User: The target is a cyclic-phosphate processing Receiver domain-containing protein from Actinomycetes: MTTVLIDDLRSFLDGRTAEVARTSAAGIVLLTGHRDRRIEELWLDHDLGGEDTIWPVVEVLERAAFAGHPYDIGVVNVHSANPVGAAKMVQALRHWSYRVRVVTGTAEVGMA

The starting design is a 76-residue minibinder: SELYKLVSPKELEEVMEEYDKAEGKEEEVIFKVLKKKMPNLSDKELQEIVDESGGPHKPSFYWFLGLSLKKAKELQ

This is the structural model for those sequences.
Amino acid sequence: MTTVLIDDLRSFLDGRTAEVARTSAAGIVLLTGHRDRRIEELWLDHDLGGEDTIWPVVEVLERAAFAGHPYDIGVVNVHSANPVGAAKMVQALRHWSYRVRVVTGTAEVGMA
Amino acid sequence: SELYKLVSPKELEEVMEEYDKAEGKEEEVIFKVLKKKMPNLSDKELQEIVDESGGPHKPSFYWFLGLSLKKAKELQ
């Protein structure tokens, strides 16, 4: 079971095992390393510190689907405090038929 | 169903780079690709597709291009 979290500051509060990236560039490396493997849960934040955002990661997912070979992802969890950014991510990812869930930042991911 | 065969990976990277630099002219970038790939469609038909696919906001590149290519293919 593979869980990937791309979030510059937060971690899973329950201590679950996850592969974590703190930048969009690191997130792309993690995602690409799973090209041929199922990711059960992909957790995405929009704002990744400074000028960094999730959009390069979203673009990788979109490009794969455009090419007819989407990533094998059980669910994409969008857990962002940026409501405009979250809505745009959800719209883009669902357009490509990824399963997307919006997480309203409560018990699962936070600053420990 | 095989829309991605219309645009090579190298071509996609070049168009995307142009799209990212377009600064409000993203529709012109998509129009140019459609005109090159769908030469049998008129400029009016291509412009209508771009207007329908883009909407009033800046959509993601792959969404805008993918939807535009799909609509253009359906008219052929």

Where do they meet?

Reply: At a mostly helical site on the target. The binder's helix 1 and helix 4 face target E59, E62, R63 and F66, while binder W63 reaches target Q91 and H95. From the binder's loops, Y4 rests against target A67 and G68, and S60 hydrogen-bonds to target E62. All structures and changes in binding here are predictions, not measurements.

User: What happens in the first trial, with L12Y and M16V?

Reply: The pair ranks worse than the start and is dropped. In binder helix 1, L12 lies against target F66 and M16 against target E59. The variant cannot be placed reliably, so its contacts are unknown, and neither substitution can be blamed alone.

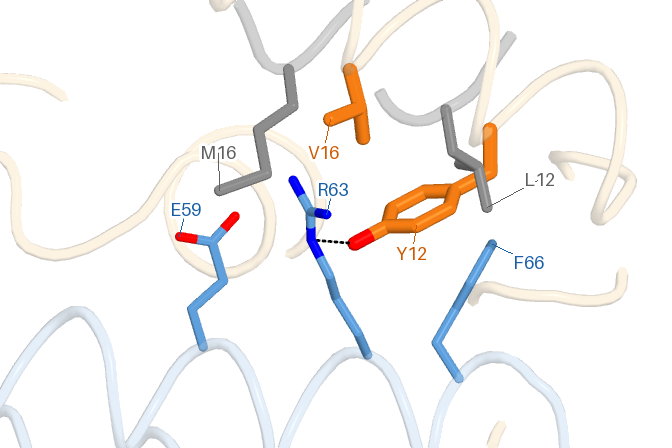
L12Y and M16V with target E59, R63 and F66, showing old side chains in gray, new ones in orange and target residues in blue. These views use one predicted model apiece and draw its polar contacts as dashes; the text follows the consensus of the predictions, so the two can differ.

User: And L12V with L69F?

Reply: This also ranks worse. Both leucines, from helices 1 and 4, touch target F66. Shortening one and enlarging the other may spoil the fit around that ring, but there is no dependable pose to confirm it.

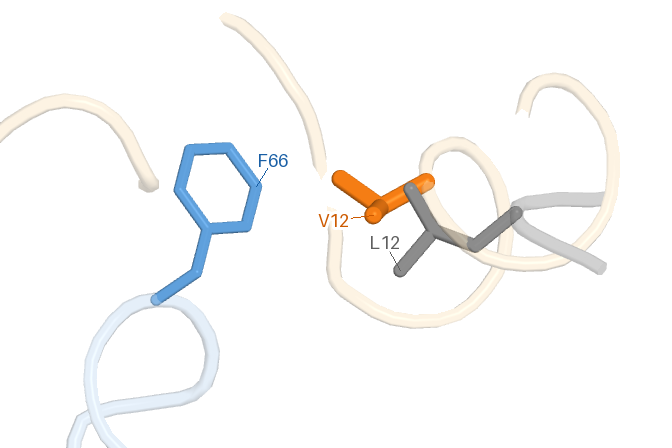
L12V beside target F66.

User: What about Y62A with L65F?

Reply: The start again ranks better. In helix 4, Y62 spans target E59, E62, R63 and F66, and L65 meets target F66. Alanine removes a broad ring while phenylalanine adds bulk nearby. Either could hurt, and the variant's placement is uncertain.

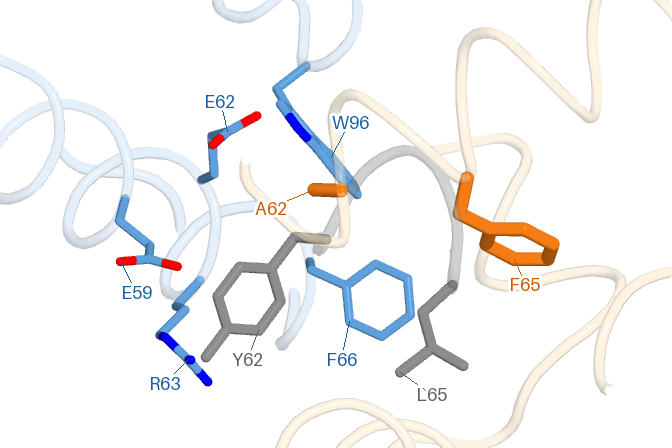
Y62A and L65F with target E59, E62, R63, F66 and W96.

User: How does N40K fare?

Reply: It ranks about the same and is not kept. Neither asparagine nor lysine at this loop position makes lasting contact with the target.

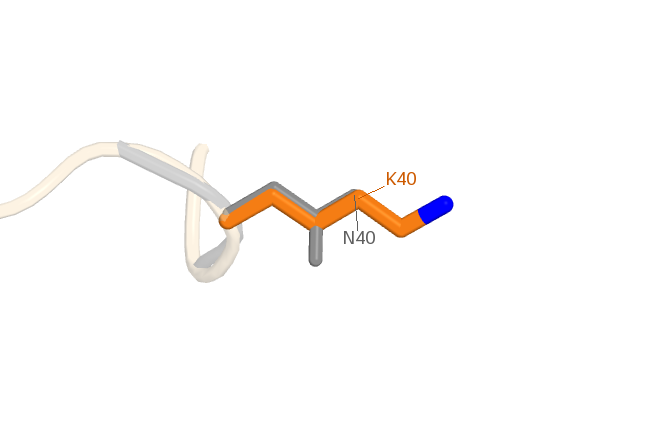
N40K, with the old binder laid onto the new pose.

User: And S60N?

Reply: The ranking hardly moves, so serine stays. Its hydrogen bond to target E62 is one that asparagine could in principle also make, but the modelled pose is too uncertain to tell.

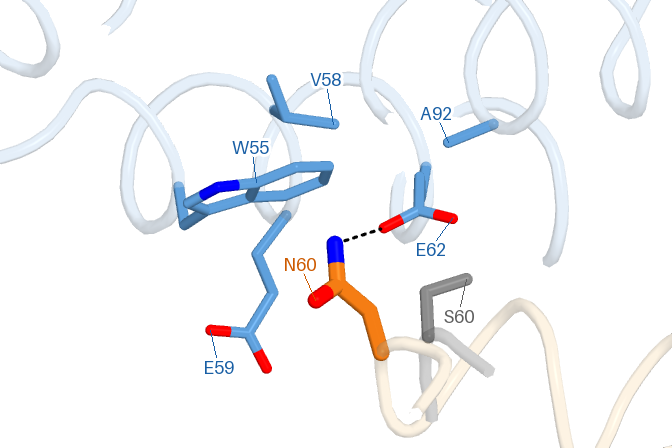
S60N with target W55, V58, E59, E62 and A92.

User: What does Y62R do?

Reply: It ranks worse. Arginine might seem suited to target E59 and E62, but the tyrosine also touches target R63 and F66. A flexible, charged chain may be a poor replacement for a ring on this mixed surface, though no reliable pose emerges to check.

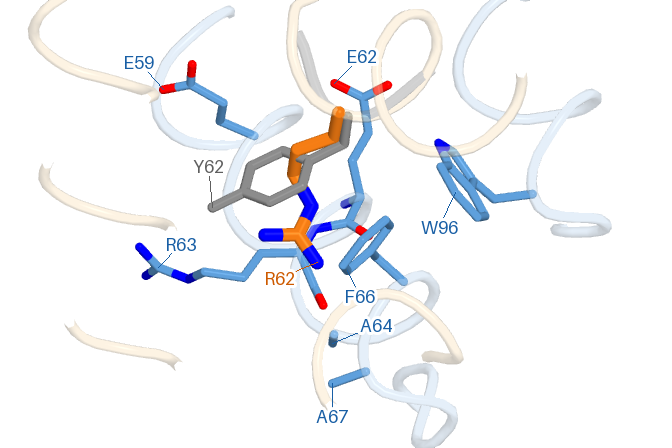
Y62R laid onto the earlier design's pose, with target residues including E59, E62, R63 and F66.

User: And M16K?

Reply: It ranks far better and becomes the best design so far. Methionine in helix 1 merely rests against target E59, whereas lysine forms a salt bridge with it. The likely benefit is a similarly long side chain that now answers the glutamate's negative charge.

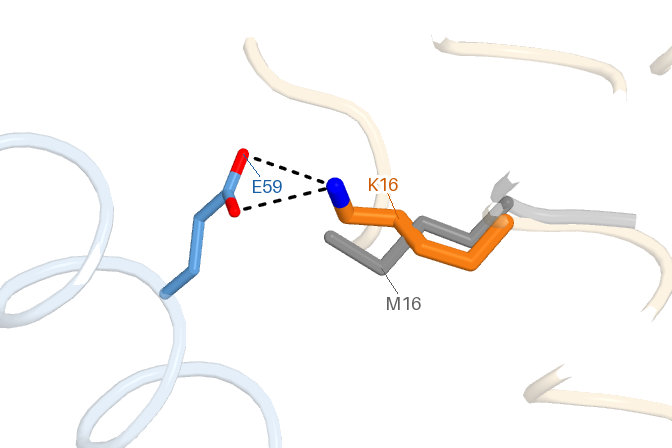
M16K beside target E59.

User: What comes of adding E13D?

Reply: The design ranks far better again, and D13 is carried forward with K16. Glutamate at this helix 1 position has no consistent partner, but aspartate makes a salt bridge with target R63. Since the charge is unchanged, the shorter chain probably positions it better. Elsewhere, binder D20 no longer sits close to the like-charged target E59, which may help, and binder Y4 and Y62 lose contact with target F66.

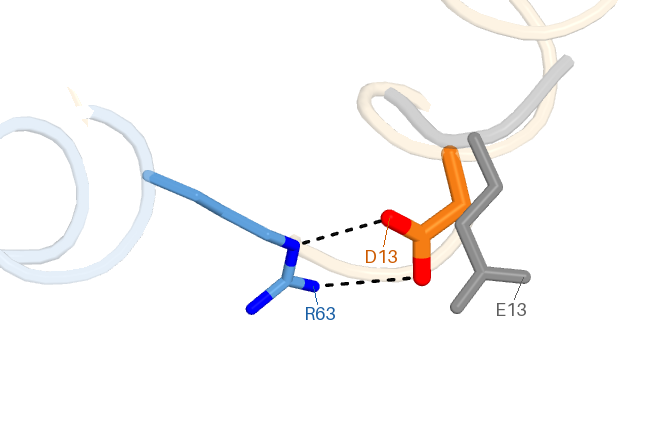
E13D beside target R63.

User: How about Y62N?

Reply: That ranks far worse than the best design so far. Y62 lies across target E59, E62 and R63, and with asparagine the binder has no trustworthy placement. Together with the arginine and alanine variants, this suggests that the large ring matters.

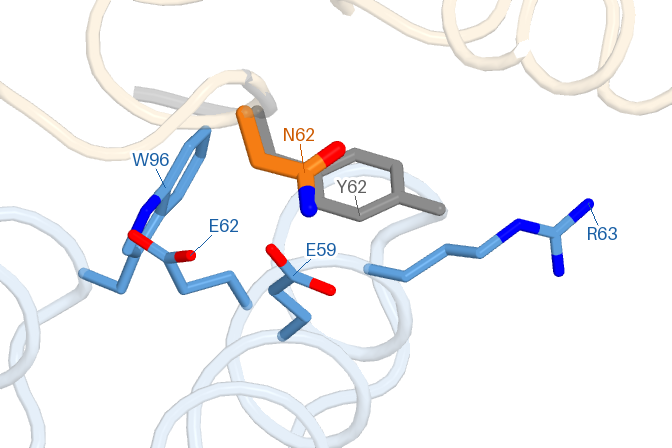
Y62N with target E59, E62, R63 and W96.

User: What does N40K do now that D13 and K16 are present?

Reply: It leaves the ranking essentially unchanged and is set aside. The loop position still has no regular partner on the target with either side chain.

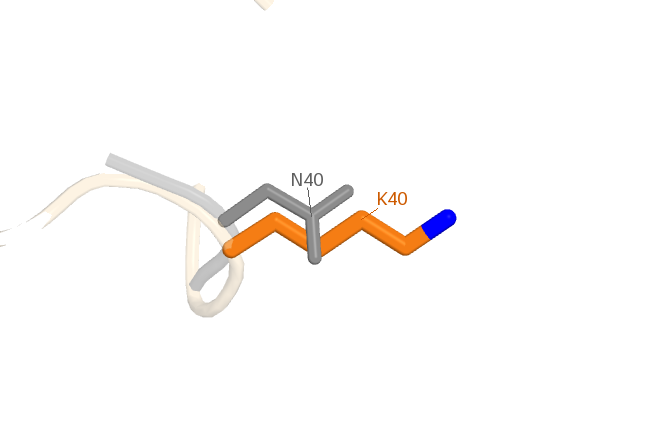
The binder's N40K substitution.

User: And K58Y?

Reply: It ranks about level, so K58 stays. Lysine and tyrosine in this loop both just graze target K88, so the ring appears to add little.

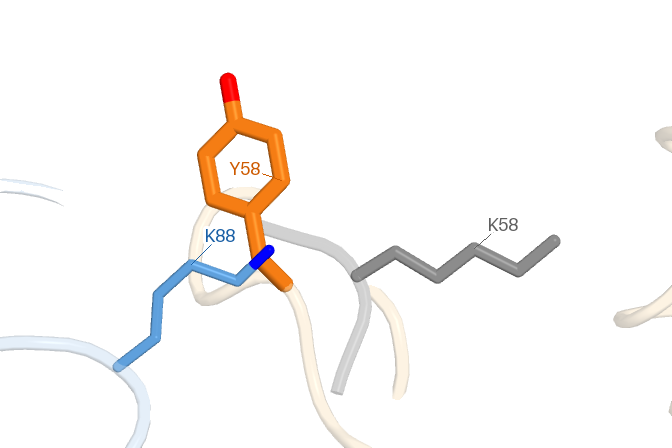
K58Y beside target K88.

User: What about L3V with D13Q?

Reply: Together they rank far worse. Loop residue L3 nestles against target F66 and W96, while the shorter valine only brushes that phenylalanine. Neutral Q13 keeps faint contact with target R63 but no salt bridge. Binder Y4 and Y62 also regain target F66, and Y62 leaves target E59. Lost hydrophobic contact and lost charge pairing are both plausible causes, and this trial cannot separate them.

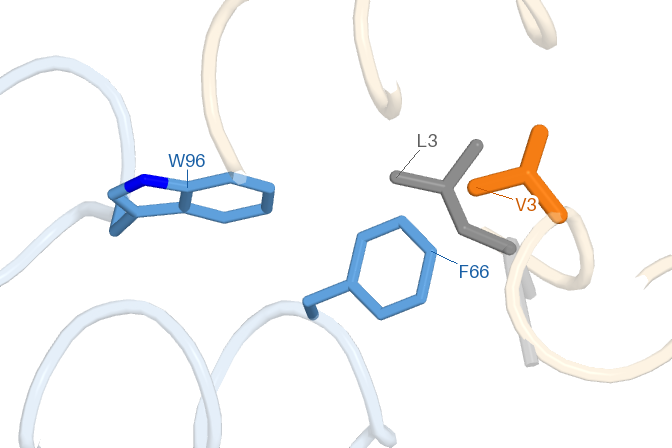
L3V with target F66 and W96.

User: And H57P with K70E?

Reply: This ranks better, and both join the best design so far. Neither original residue contacts the target consistently. Now P57, in a loop, skims target Q91, and E70, in helix 4, skims target H95. Such light contacts do not explain the gain. Proline may stiffen the loop, or the charge reversal may help, but neither is tested alone.

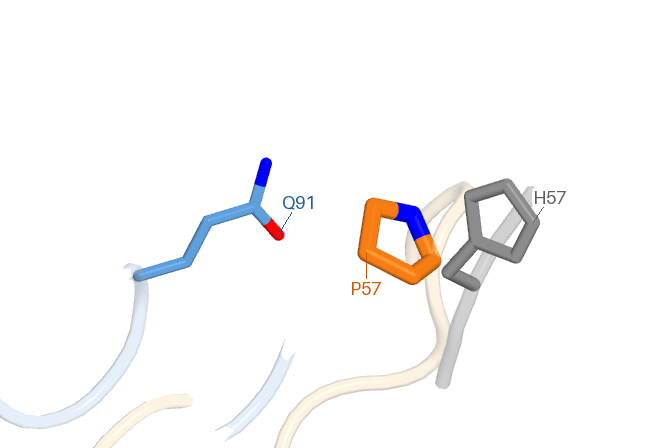
H57P beside target Q91.

User: How does Y4H compare?

Reply: It ranks much the same and is not adopted. Tyrosine in this loop touches target A67 and G68, and histidine keeps only the former, so the glycine contact seems to count for little.

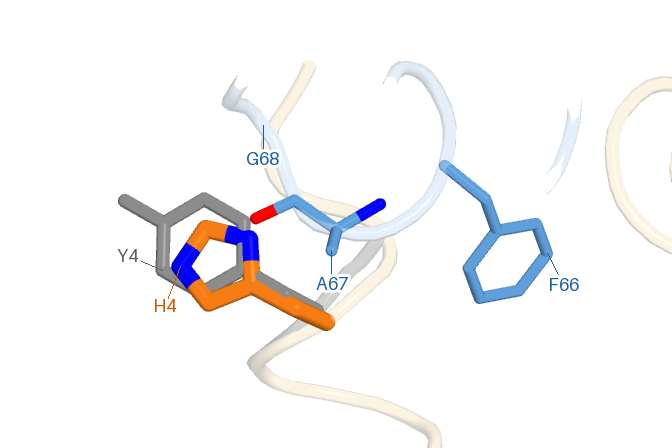
Y4H with target F66, A67 and G68.

User: And K58M?

Reply: The variant ranks worse. In the best design so far, K58 has a backbone hydrogen bond to target K88, and methionine retains it, so the contacts leave the drop unexplained. A simple need for positive charge is doubtful, since tyrosine is tolerated in the earlier design.

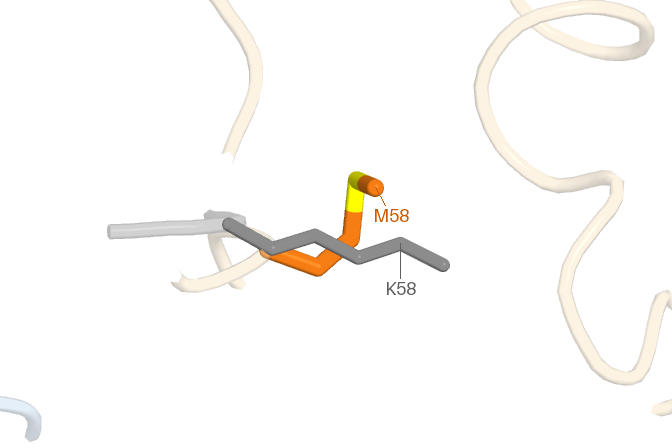
The binder's K58M substitution.

User: What happens with L3W and P57Q?

Reply: They rank far worse. L3 fits against target F66 and W96, and P57 lightly touches target Q91, but the variant's pose is unresolved. Tryptophan may be too bulky, or losing proline may loosen the loop. Their separate effects are unknown.

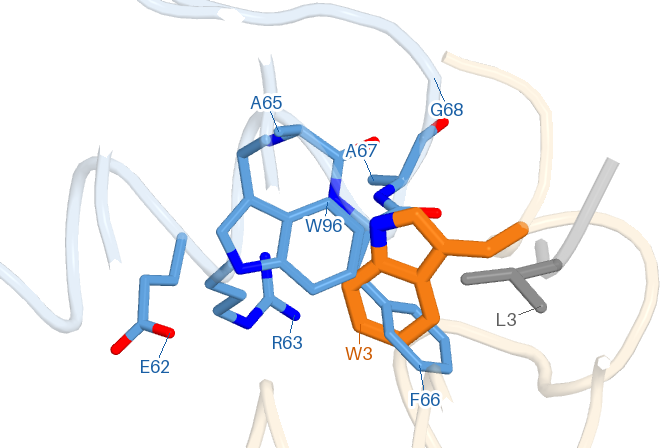
L3W laid onto the earlier design's pose, with target residues including F66 and W96.

User: What about S60Y?

Reply: It ranks far worse. Serine sits against target W55 and hydrogen-bonds to target E62. Tyrosine holds no stable contact, and the binder takes a different pose. Although it also has a hydroxyl, its ring probably cannot fit the same space.

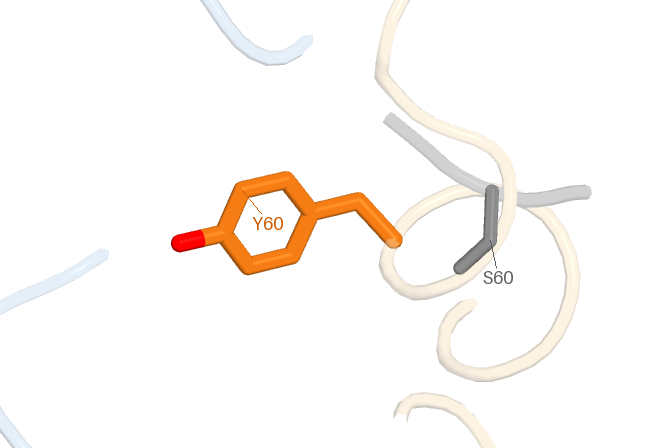
S60Y, with the old binder laid onto the new pose.

User: And S60V?

Reply: This too ranks far worse. Valine loses both of serine's contacts and the pose shifts, separating binder Y4 from target G68 and binder V7 from target F66, and breaking the backbone hydrogen bond between binder K58 and target K88. Valine's side chain is small but branched and cannot hydrogen-bond. With asparagine tolerated in the starting design, the position appears to suit a compact polar residue.

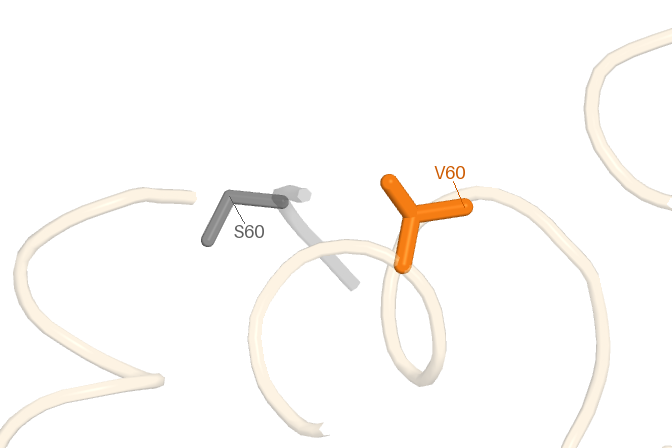
S60V, with the old binder laid onto the new pose.

User: Which design ranks best overall?

Reply: The one carrying E13D, M16K, H57P and K70E. It ranks far better than the start, and its interface is predicted with confidence.

Its sequence is: SELYKLVSPKELDEVKEEYDKAEGKEEEVIFKVLKKKMPNLSDKELQEIVDESGGPPKPSFYWFLGLSLEKAKELQ

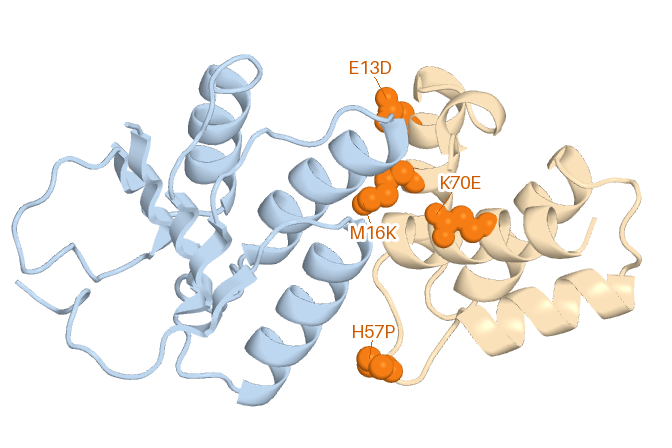
The whole final complex, with the target pale blue, the binder pale orange and the side chains that differ from the start as orange spheres.

User: What does this target want from a binder?

Reply: The predictions favor complementary charges on helix 1: lysine at 16 for target E59 and aspartate at 13 for target R63. Each gives a large predicted gain as a single substitution, and length seems to matter too, since glutamate at 13 does not form the bridge.

They also favor hydrophobic side chains around target F66, supplied by binder L3, V7, L12, L65 and L69, and a tyrosine at 62 lying across target E59, E62 and R63. Binder position 60 is best kept small and polar, able to hydrogen-bond to target E62. Binder W63 covers target K88, Q91, A92 and H95, and binder L67 adjoins that histidine, although no trial varies either. P57 and E70 are favored as a pair.

The substitutions to avoid, by these predictions, are arginine or asparagine at binder position 62, tyrosine or valine at 60, and methionine at 58. Resizing the leucines around target F66 also looks risky, though that evidence comes entirely from paired substitutions. N40K, Y4H and K58Y make little difference to predicted binding.